Side-chain swaps in a minibinder against an acylphosphatase

The target was an acylphosphatase from Rhodobacterales, and the binder a helical miniprotein of 93 residues.

Target sequence: MQVTEEFVLEGKLGSADLSPWLLRHAGKLGLAIALRVQTDERLEMTLSGAPDLLDAMEMGCLLGPYDIWVDSVARIRSGCRNGG

Starting binder: SKDIEKFKEVLEKAQAEENPTNVLAAVVRLLKELREDKKLRKRFVKTFREEYKEVENGKFKSPEDFLKKMAKLYVKALKEVIEELEEEEKEAQ

This is the structural model for those sequences.
């Protein structure tokens, strides 16, 4: 089953290594990834794939490269079929 | 102390798990609980990142293969952090 989620990272994210690291990590997990917004304190991206692999990606975000510190990862699932 | 006991609890649960996703979930919960203790969180992250270097450039047959190897690295990192913290407490006394 494939789902799409928005990931919002907040923290100290001002490193040129962060985006390439995220793309490589998602690639190893077989996830589709699109980076949407990136600032020194916030990064928004769209990820698609198996739910278990998205859980693994959350862990990757919390680890990240050495130059960053992630305070939080918020996940917003965009597949609500029974909205309102 | 109490933080060491928390790491040991996660390690015991992780060692009993055959499903790498459950190992990852336990470690994510631990890292979120350590948000206010940046020293402990940094220690685990540093240890894991060093272990991750050995697999970062490796080839994996599948995402599941990658997850299995990551779960093993998480367990190894948990053991190393526990050992370091216990040694430091003994030396500080």
């Amino acid at each position: 089953m494939q789902v799409t989620e928005e990931f919002v990272l907040e923290g100290k994210l001002g490193s040129a290594d962060l985006s390439p690291w995220l793309l490589r990590h998602a690639g190893k997990l077989g996830l589709a990834i699109a980076l949407r917004v990136q600032t020194d304190e916030r990064l928004e991206m769209t990820l698609s794939g198996a739910p278990d692999l998205l859980d693994a990606m959350e862990m990757g975000c919390l680890l990240g490269p050495y130059d960053i510190w992630v305070d939080s990862v918020a996940r917003i699932r965009s597949g609500c079929r029974n909205g309102g | 102390s109490k933080d060491i006991e928390k790491f040991k609890e996660v390690l015991e649960k992780a060692q009993a798990e055959e499903n790498p996703t459950n190992v990852l979930a336990a470690v994510v919960r631990l890292l979120k609980e350590l948000r206010e203790d940046k020293k402990l969180r940094k220690r685990f992250v540093k240890t894991f990142r060093e272990e991750y270097k050995e697999v970062e450039n490796g080839k994996f047959k599948s995402p599941e293969d990658f997850l299995k190897k990551m779960a093993k690295l998480y367990v190894k990192a948990l053991k190393e952090v526990i050992e370091e913290l216990e040694e430091e407490e003994k030396e500080a006394q």

The site on the target comprised a helical stretch with W21, H25, K28 and L29, another running from D52 to L63, the loop from G64 to I68, and strand residues W69 to D71. The binder faced it with helices 2, 3 and 4. All structures and outcomes here were computed, and none was confirmed by experiment. Each mutant was built on and compared with the working design, meaning the best so far, and every swap was in the binder.

1. Y52I and F66R replaced two aromatics: Y52 had hydrogen-bonded to target H25, and F66 had packed against target H25, K28 and L29. Introducing the pair sharply lowered predicted affinity. The mutant could not be placed reliably on the target. Arginine probably suited the neighbourhood of target K28 poorly, though either swap could have been responsible.

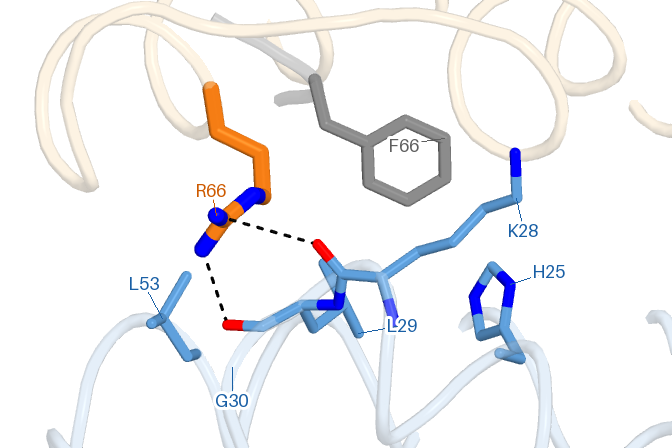
F66R near target H25, K28 and L29, with the old side chain gray, the new one orange and target residues blue. Only one of the repeated predictions is pictured each time, with dashes for its possible hydrogen bonds; the text follows the consensus of the predictions, so the two can differ.

2. R35H, R41I and P63D came together. R35 had no lasting target contact, R41 lay against target W69 and hydrogen-bonded to the V70 backbone, and P63 rested on target L29 and L53. This mutant was predicted to be a weaker binder, and its binding geometry was uncertain. Isoleucine cannot make arginine's side-chain hydrogen bonds, and aspartate would put charge against leucines, so both were plausible causes.

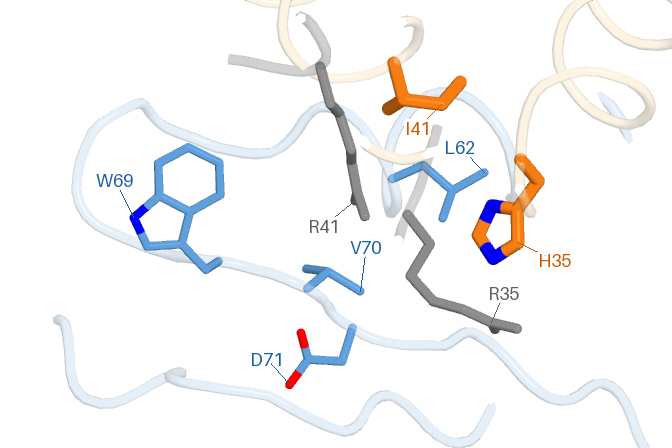
R41I and R35H, shown with target L62, W69, V70 and D71.

3. V27I and K42D changed residues that had touched target M59 and W69, respectively. The modelled complex was about as tight as before, and neither swap was kept. Both new side chains held the same partners, and binder E56 added a hydrogen bond to target W21. Packing on W69 apparently did not require a positive charge at binder position 42.

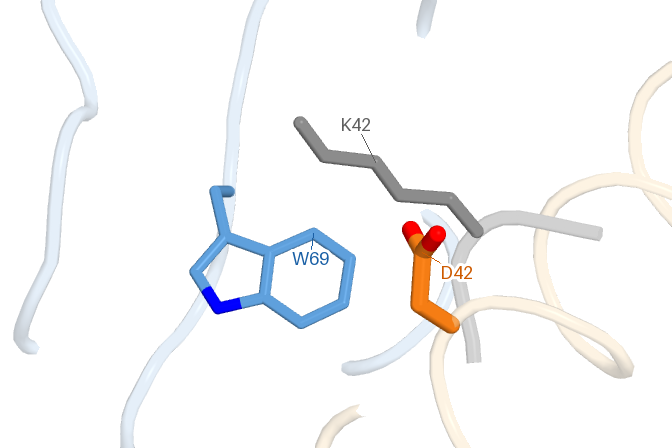
K42D beside target W69.

4. R41L, F48L and P63D altered the arginine at target W69 and V70, the phenylalanine on target L63, and the proline on target L29 and L53. The predicted verdict was impaired binding. No dependable docking arrangement emerged. As in mutant 2, the loss of R41 coincided with P63D, so their effects could not be separated.

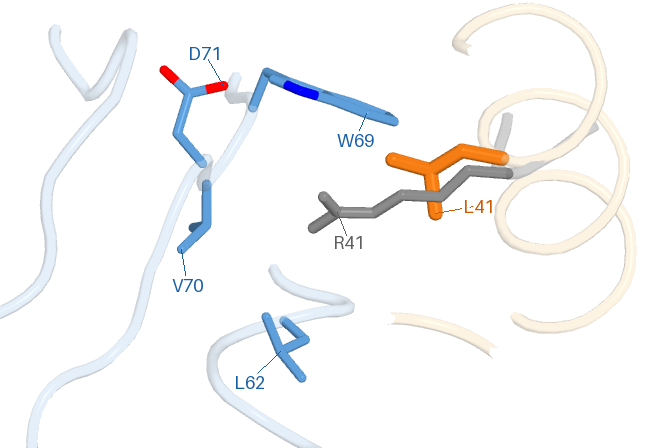
R41L with target L62, W69, V70 and D71, the mutant being superimposed on the earlier design's pose.

5. F66Y added a hydroxyl to the ring lying on target H25, K28 and L29. In prediction this was a neutral change, and it was not retained. Tyrosine preserved the packing and hydrogen-bonded to target H25. The bond may only have repaid the cost of taking the hydroxyl out of water.

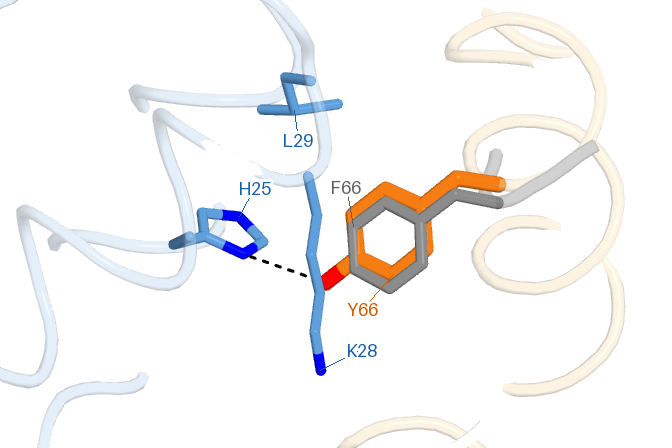
F66Y against target H25, K28 and L29.

6. F48L, now alone, shrank a side chain that had packed on target L63. After this swap the binder was expected to bind more tightly, and it became the working design. Leucine only grazed target M59 and L63, and binder V45 left L63. However, binder R49 and Y52 now packed on L63, and Y52 also on target H25. Removing bulk probably let these neighbours settle closer.

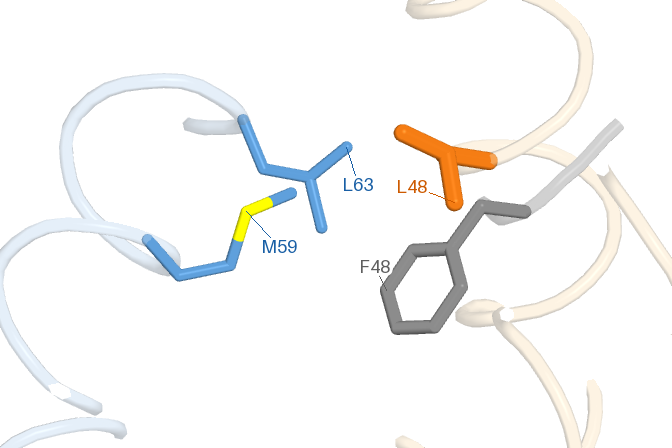
F48L next to target M59 and L63.

7. R49K was paired with F66Q. R49 had hydrogen-bonded to the backbone of target L63, G64, P65 and I68 and packed on target L63 and Y66, while F66 covered target H25, K28 and L29. Introducing both greatly reduced predicted affinity. Lysine kept backbone bonds only to L63 and I68, and glutamine touched only L29. Arginine's broad guanidinium group probably spans the loop's carbonyls better than an amine can, but the lost ring may have mattered as much.

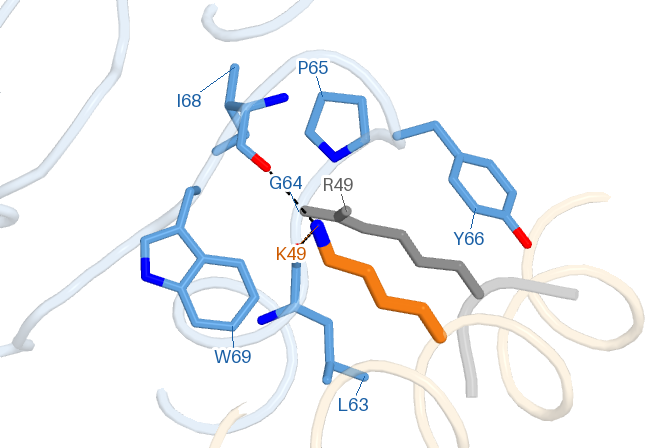
R49K at the target segment from L63 to W69.

8. P63G removed the proline ring from target L29 and L53. The mutant was a weaker predicted binder than the working design. Glycine scarcely reached the target, binder L67 lost both leucines, and binder F60 lost target K28. In this setting, proline seemed to support its neighbours' packing as well as its own.

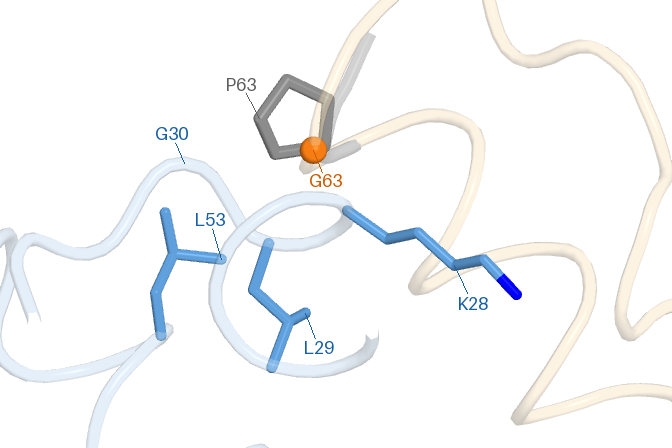
P63G near target K28, L29, G30 and L53.

9. Y52L replaced a tyrosine that now packed on target W21, H25 and L63 and hydrogen-bonded to H25 and K28. The modelled complex was likely looser. Leucine merely brushed L63, and binder R49 lost its hold on target L63 side-chain packing and its bond to the G64 backbone. Leucine presumably lacked the reach and the hydroxyl to bridge this partly polar surface.

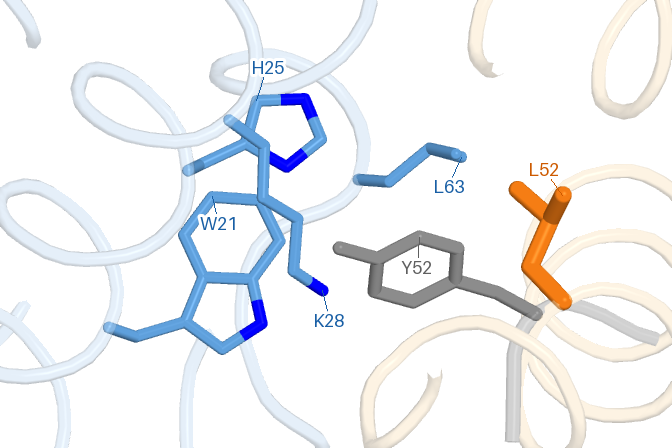
Y52L among target W21, H25, K28 and L63.

10. Y74F took the hydroxyl off a ring that lay against target M59. Binding was predicted to suffer. The ring still touched M59, but binder Y52 and F66 lost contact with target K28, and binder P63 with target L29. The hydroxyl may have helped position the helices, since local contacts offered no explanation.

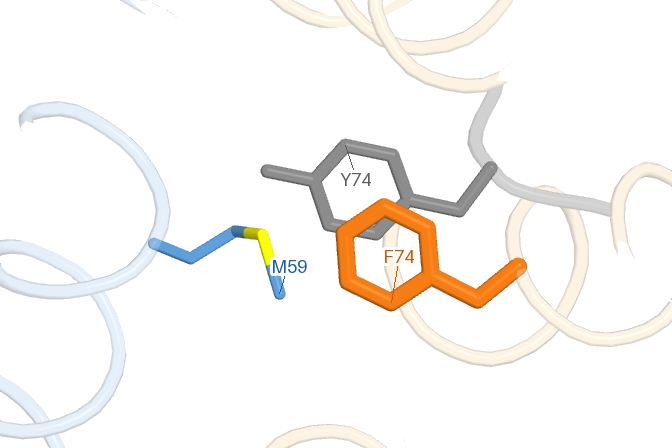
Y74F beside target M59.

11. F66Y returned, again at target H25, K28 and L29, but now in a binder carrying F48L. This time it was a predicted setback. The new tyrosine hydrogen-bonded to target H25, while binder Y52 lost both its bond and its packing there. The tyrosines may have competed for the histidine once F48L had drawn Y52 closer.

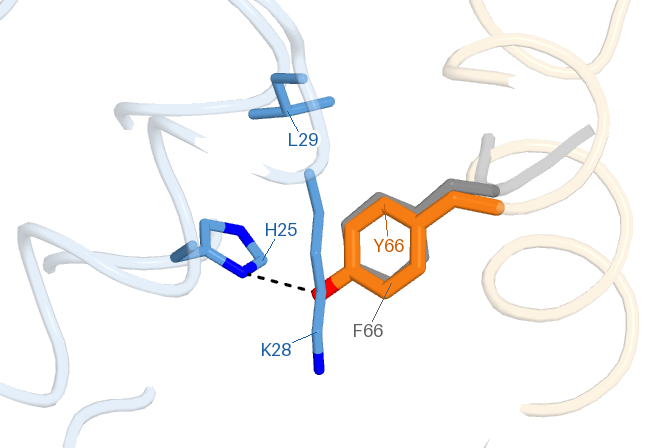
F66Y with target H25, K28 and L29.

12. E56Q, E64Q and Y74F were combined. E56 had made a backbone hydrogen bond with target K28, E64 had no regular partner, and Y74 touched target M59. After these swaps the binder was expected to bind more loosely. Q56 added packing and a hydrogen bond to target W21, but binder R41 lost its packing on target W69, and binder R49 lost target G64 and Y66. Y74F, unfavourable alone, could have accounted for the result.

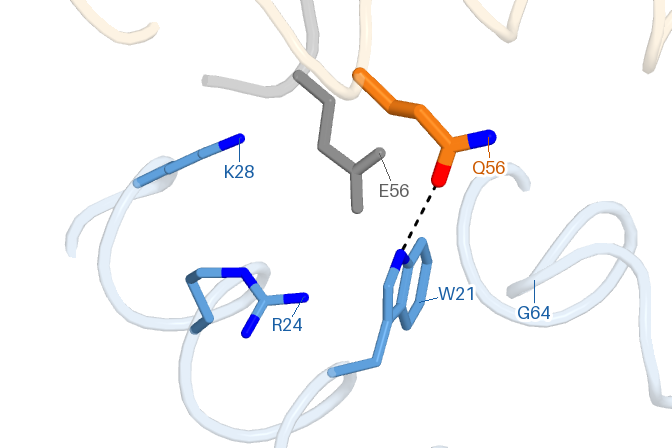
E56Q near target W21, R24, K28 and G64.

13. K61A, L67M and Y74F changed a loop lysine with no steady target contact, a leucine on target L29 and L53, and the tyrosine on target M59. Introducing them lowered predicted affinity. Methionine only skimmed target D52 and A56. The contacts lost elsewhere matched those in mutant 10, which pointed toward Y74F and left the other swaps unjudged.

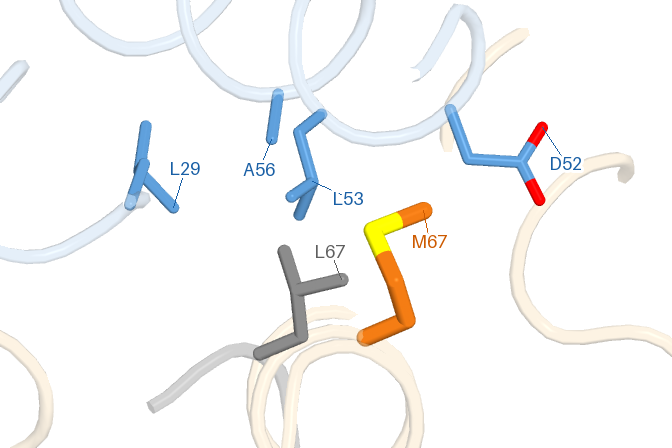
L67M with target L29, D52, L53 and A56.

14. P63Q and Y74W enlarged the residues on target L29 and L53 and on target M59, respectively. This mutant was predicted to be a far weaker binder. Glutamine touched only L29, tryptophan stayed on M59, and binder L67 lost L29. A polar amide against leucines and a bulkier ring could each have disturbed the seating of helix 4.

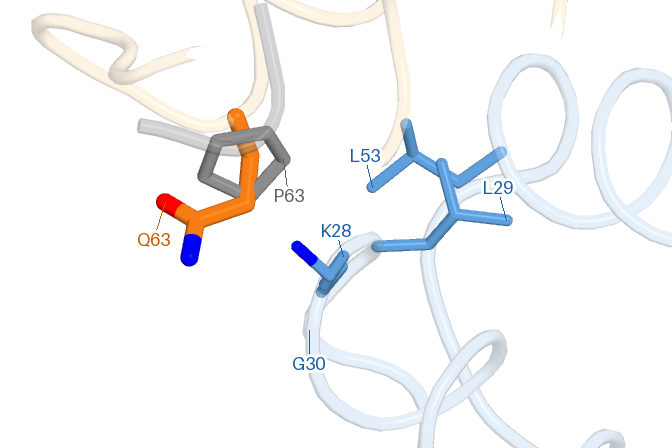
P63Q near target K28, L29, G30 and L53.

15. V28T, E64Q and L67M changed a valine on target M59, a glutamate without a steady partner, and the leucine on target L29 and L53. The modelled complex was likely tighter, and all three swaps entered the working design. Methionine packed on target L53 and A56, threonine lightly touched target M59 and L62, and Q64 remained unengaged. Losing a negative charge near target D52 may have helped, but no swap was isolated. E64Q and L67M had previously appeared only alongside Y74F.

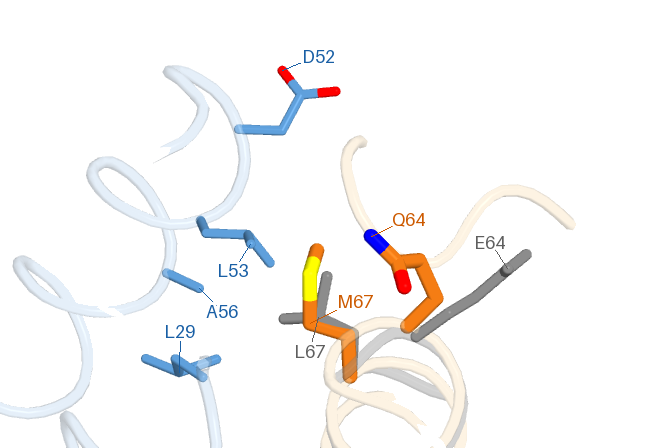
L67M and E64Q, shown with target L29, D52, L53 and A56.

16. E56D and F66K altered the residue backbone-bonded to target K28 and the ring on target H25, K28 and L29. The predicted verdict was severe impairment. No trustworthy placement was found. As in mutant 1, a positive side chain had replaced the ring beside target K28, a likely cause, although E56D could have contributed.

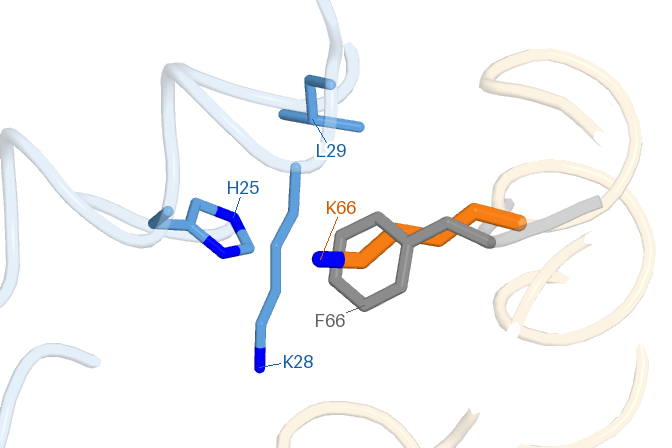
F66K beside target H25, K28 and L29.

17. E50K, G58K and P63G came together. E50 had grazed target Y66, G58 had no persistent contact, and P63 sat on target L29 and L53. The set was a predicted improvement and was carried forward whole. K50 had no steady partner, and K58 and G63 touched the target only lightly. Binder Q64 gained a hydrogen bond to target D52 and binder V55 a backbone bond to target K28, while binder Y52 lost its bond to K28. P63G had been unfavourable in mutant 8, so the lysines or the swaps from mutant 15 probably offset or altered its effect.

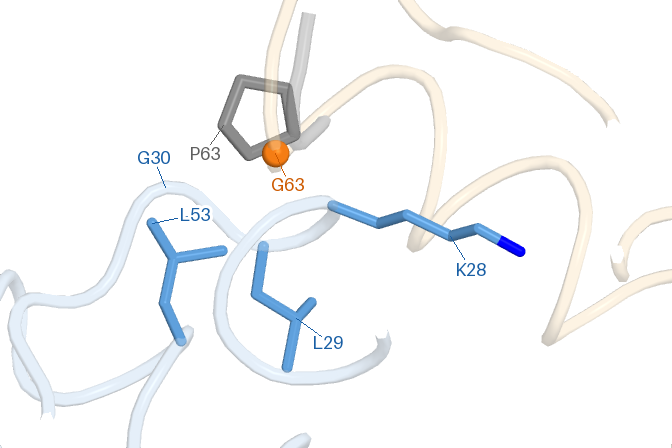
P63G with target K28, L29, G30 and L53.

18. F66N put a small amide in place of the ring on target H25, K28 and L29. After this swap the binder was expected to bind much more loosely. Asparagine reached only L29, and binder V55 lost its bond to K28. Being a lone, uncharged swap, it suggested that losing the ring's broad surface was costly in itself.

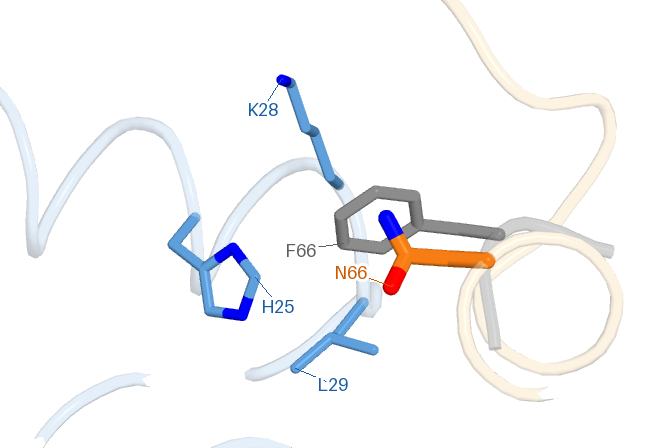
F66N near target H25, K28 and L29.

19. A25K and M67I changed an alanine with no stable target contact and the methionine then lying on target D52, L53 and A56. Introducing them raised predicted affinity, and both were kept. Lysine packed on target D55 and formed a salt bridge with it. Isoleucine packed on target L29, L53 and A56, although binder Q64 lost its bond to D52. The charge pair and the renewed contact with L29 could each have helped.

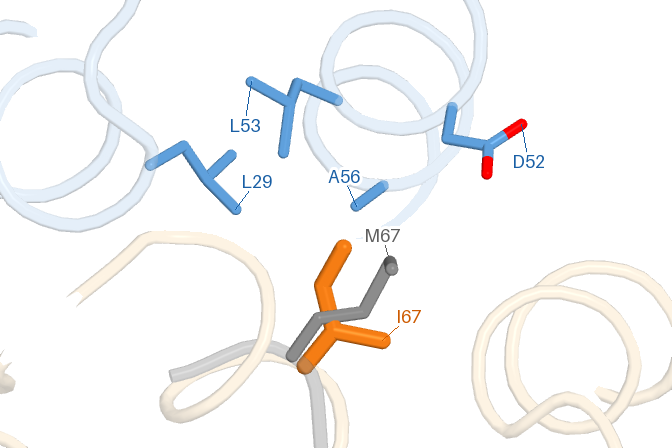
M67I among target L29, D52, L53 and A56.

Mutant 19 was the best design overall, with a confidently modelled interface and far better predicted binding than the start. It carried A25K, V28T, F48L, E50K, G58K, P63G, E64Q and L67I.

Final binder: SKDIEKFKEVLEKAQAEENPTNVLKAVTRLLKELREDKKLRKRFVKTLRKEYKEVENKKFKSGQDFIKKMAKLYVKALKEVIEELEEEEKEAQ

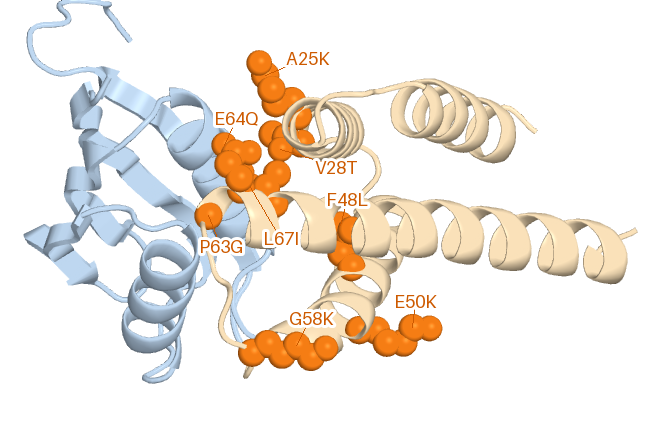
The whole final complex, with the target pale blue, the binder pale orange and side chains differing from the start as orange spheres.

The predictions favoured aromatic cover around target H25, with phenylalanine at binder position 66 spanning target H25, K28 and L29, and tyrosine at 52 bridging target W21, H25 and L63. At target M59 they preferred tyrosine at binder position 74, and at target L63 leucine over phenylalanine at 48. With less certainty, because these swaps came in groups, they favoured binder R49 on the target's loop backbone, binder R41 at target W69 and V70, an aliphatic residue at 67 on target L29, L53 and A56, and lysine at 25 facing target D55.

The predictions argued against small polar or positive residues at binder position 66, a second tyrosine there once leucine occupied 48, leucine at 52, and phenylalanine at 74. Aspartate and glutamine at binder position 63 appeared only in mutants predicted to bind more weakly, while glycine there fared well only in combination with other swaps.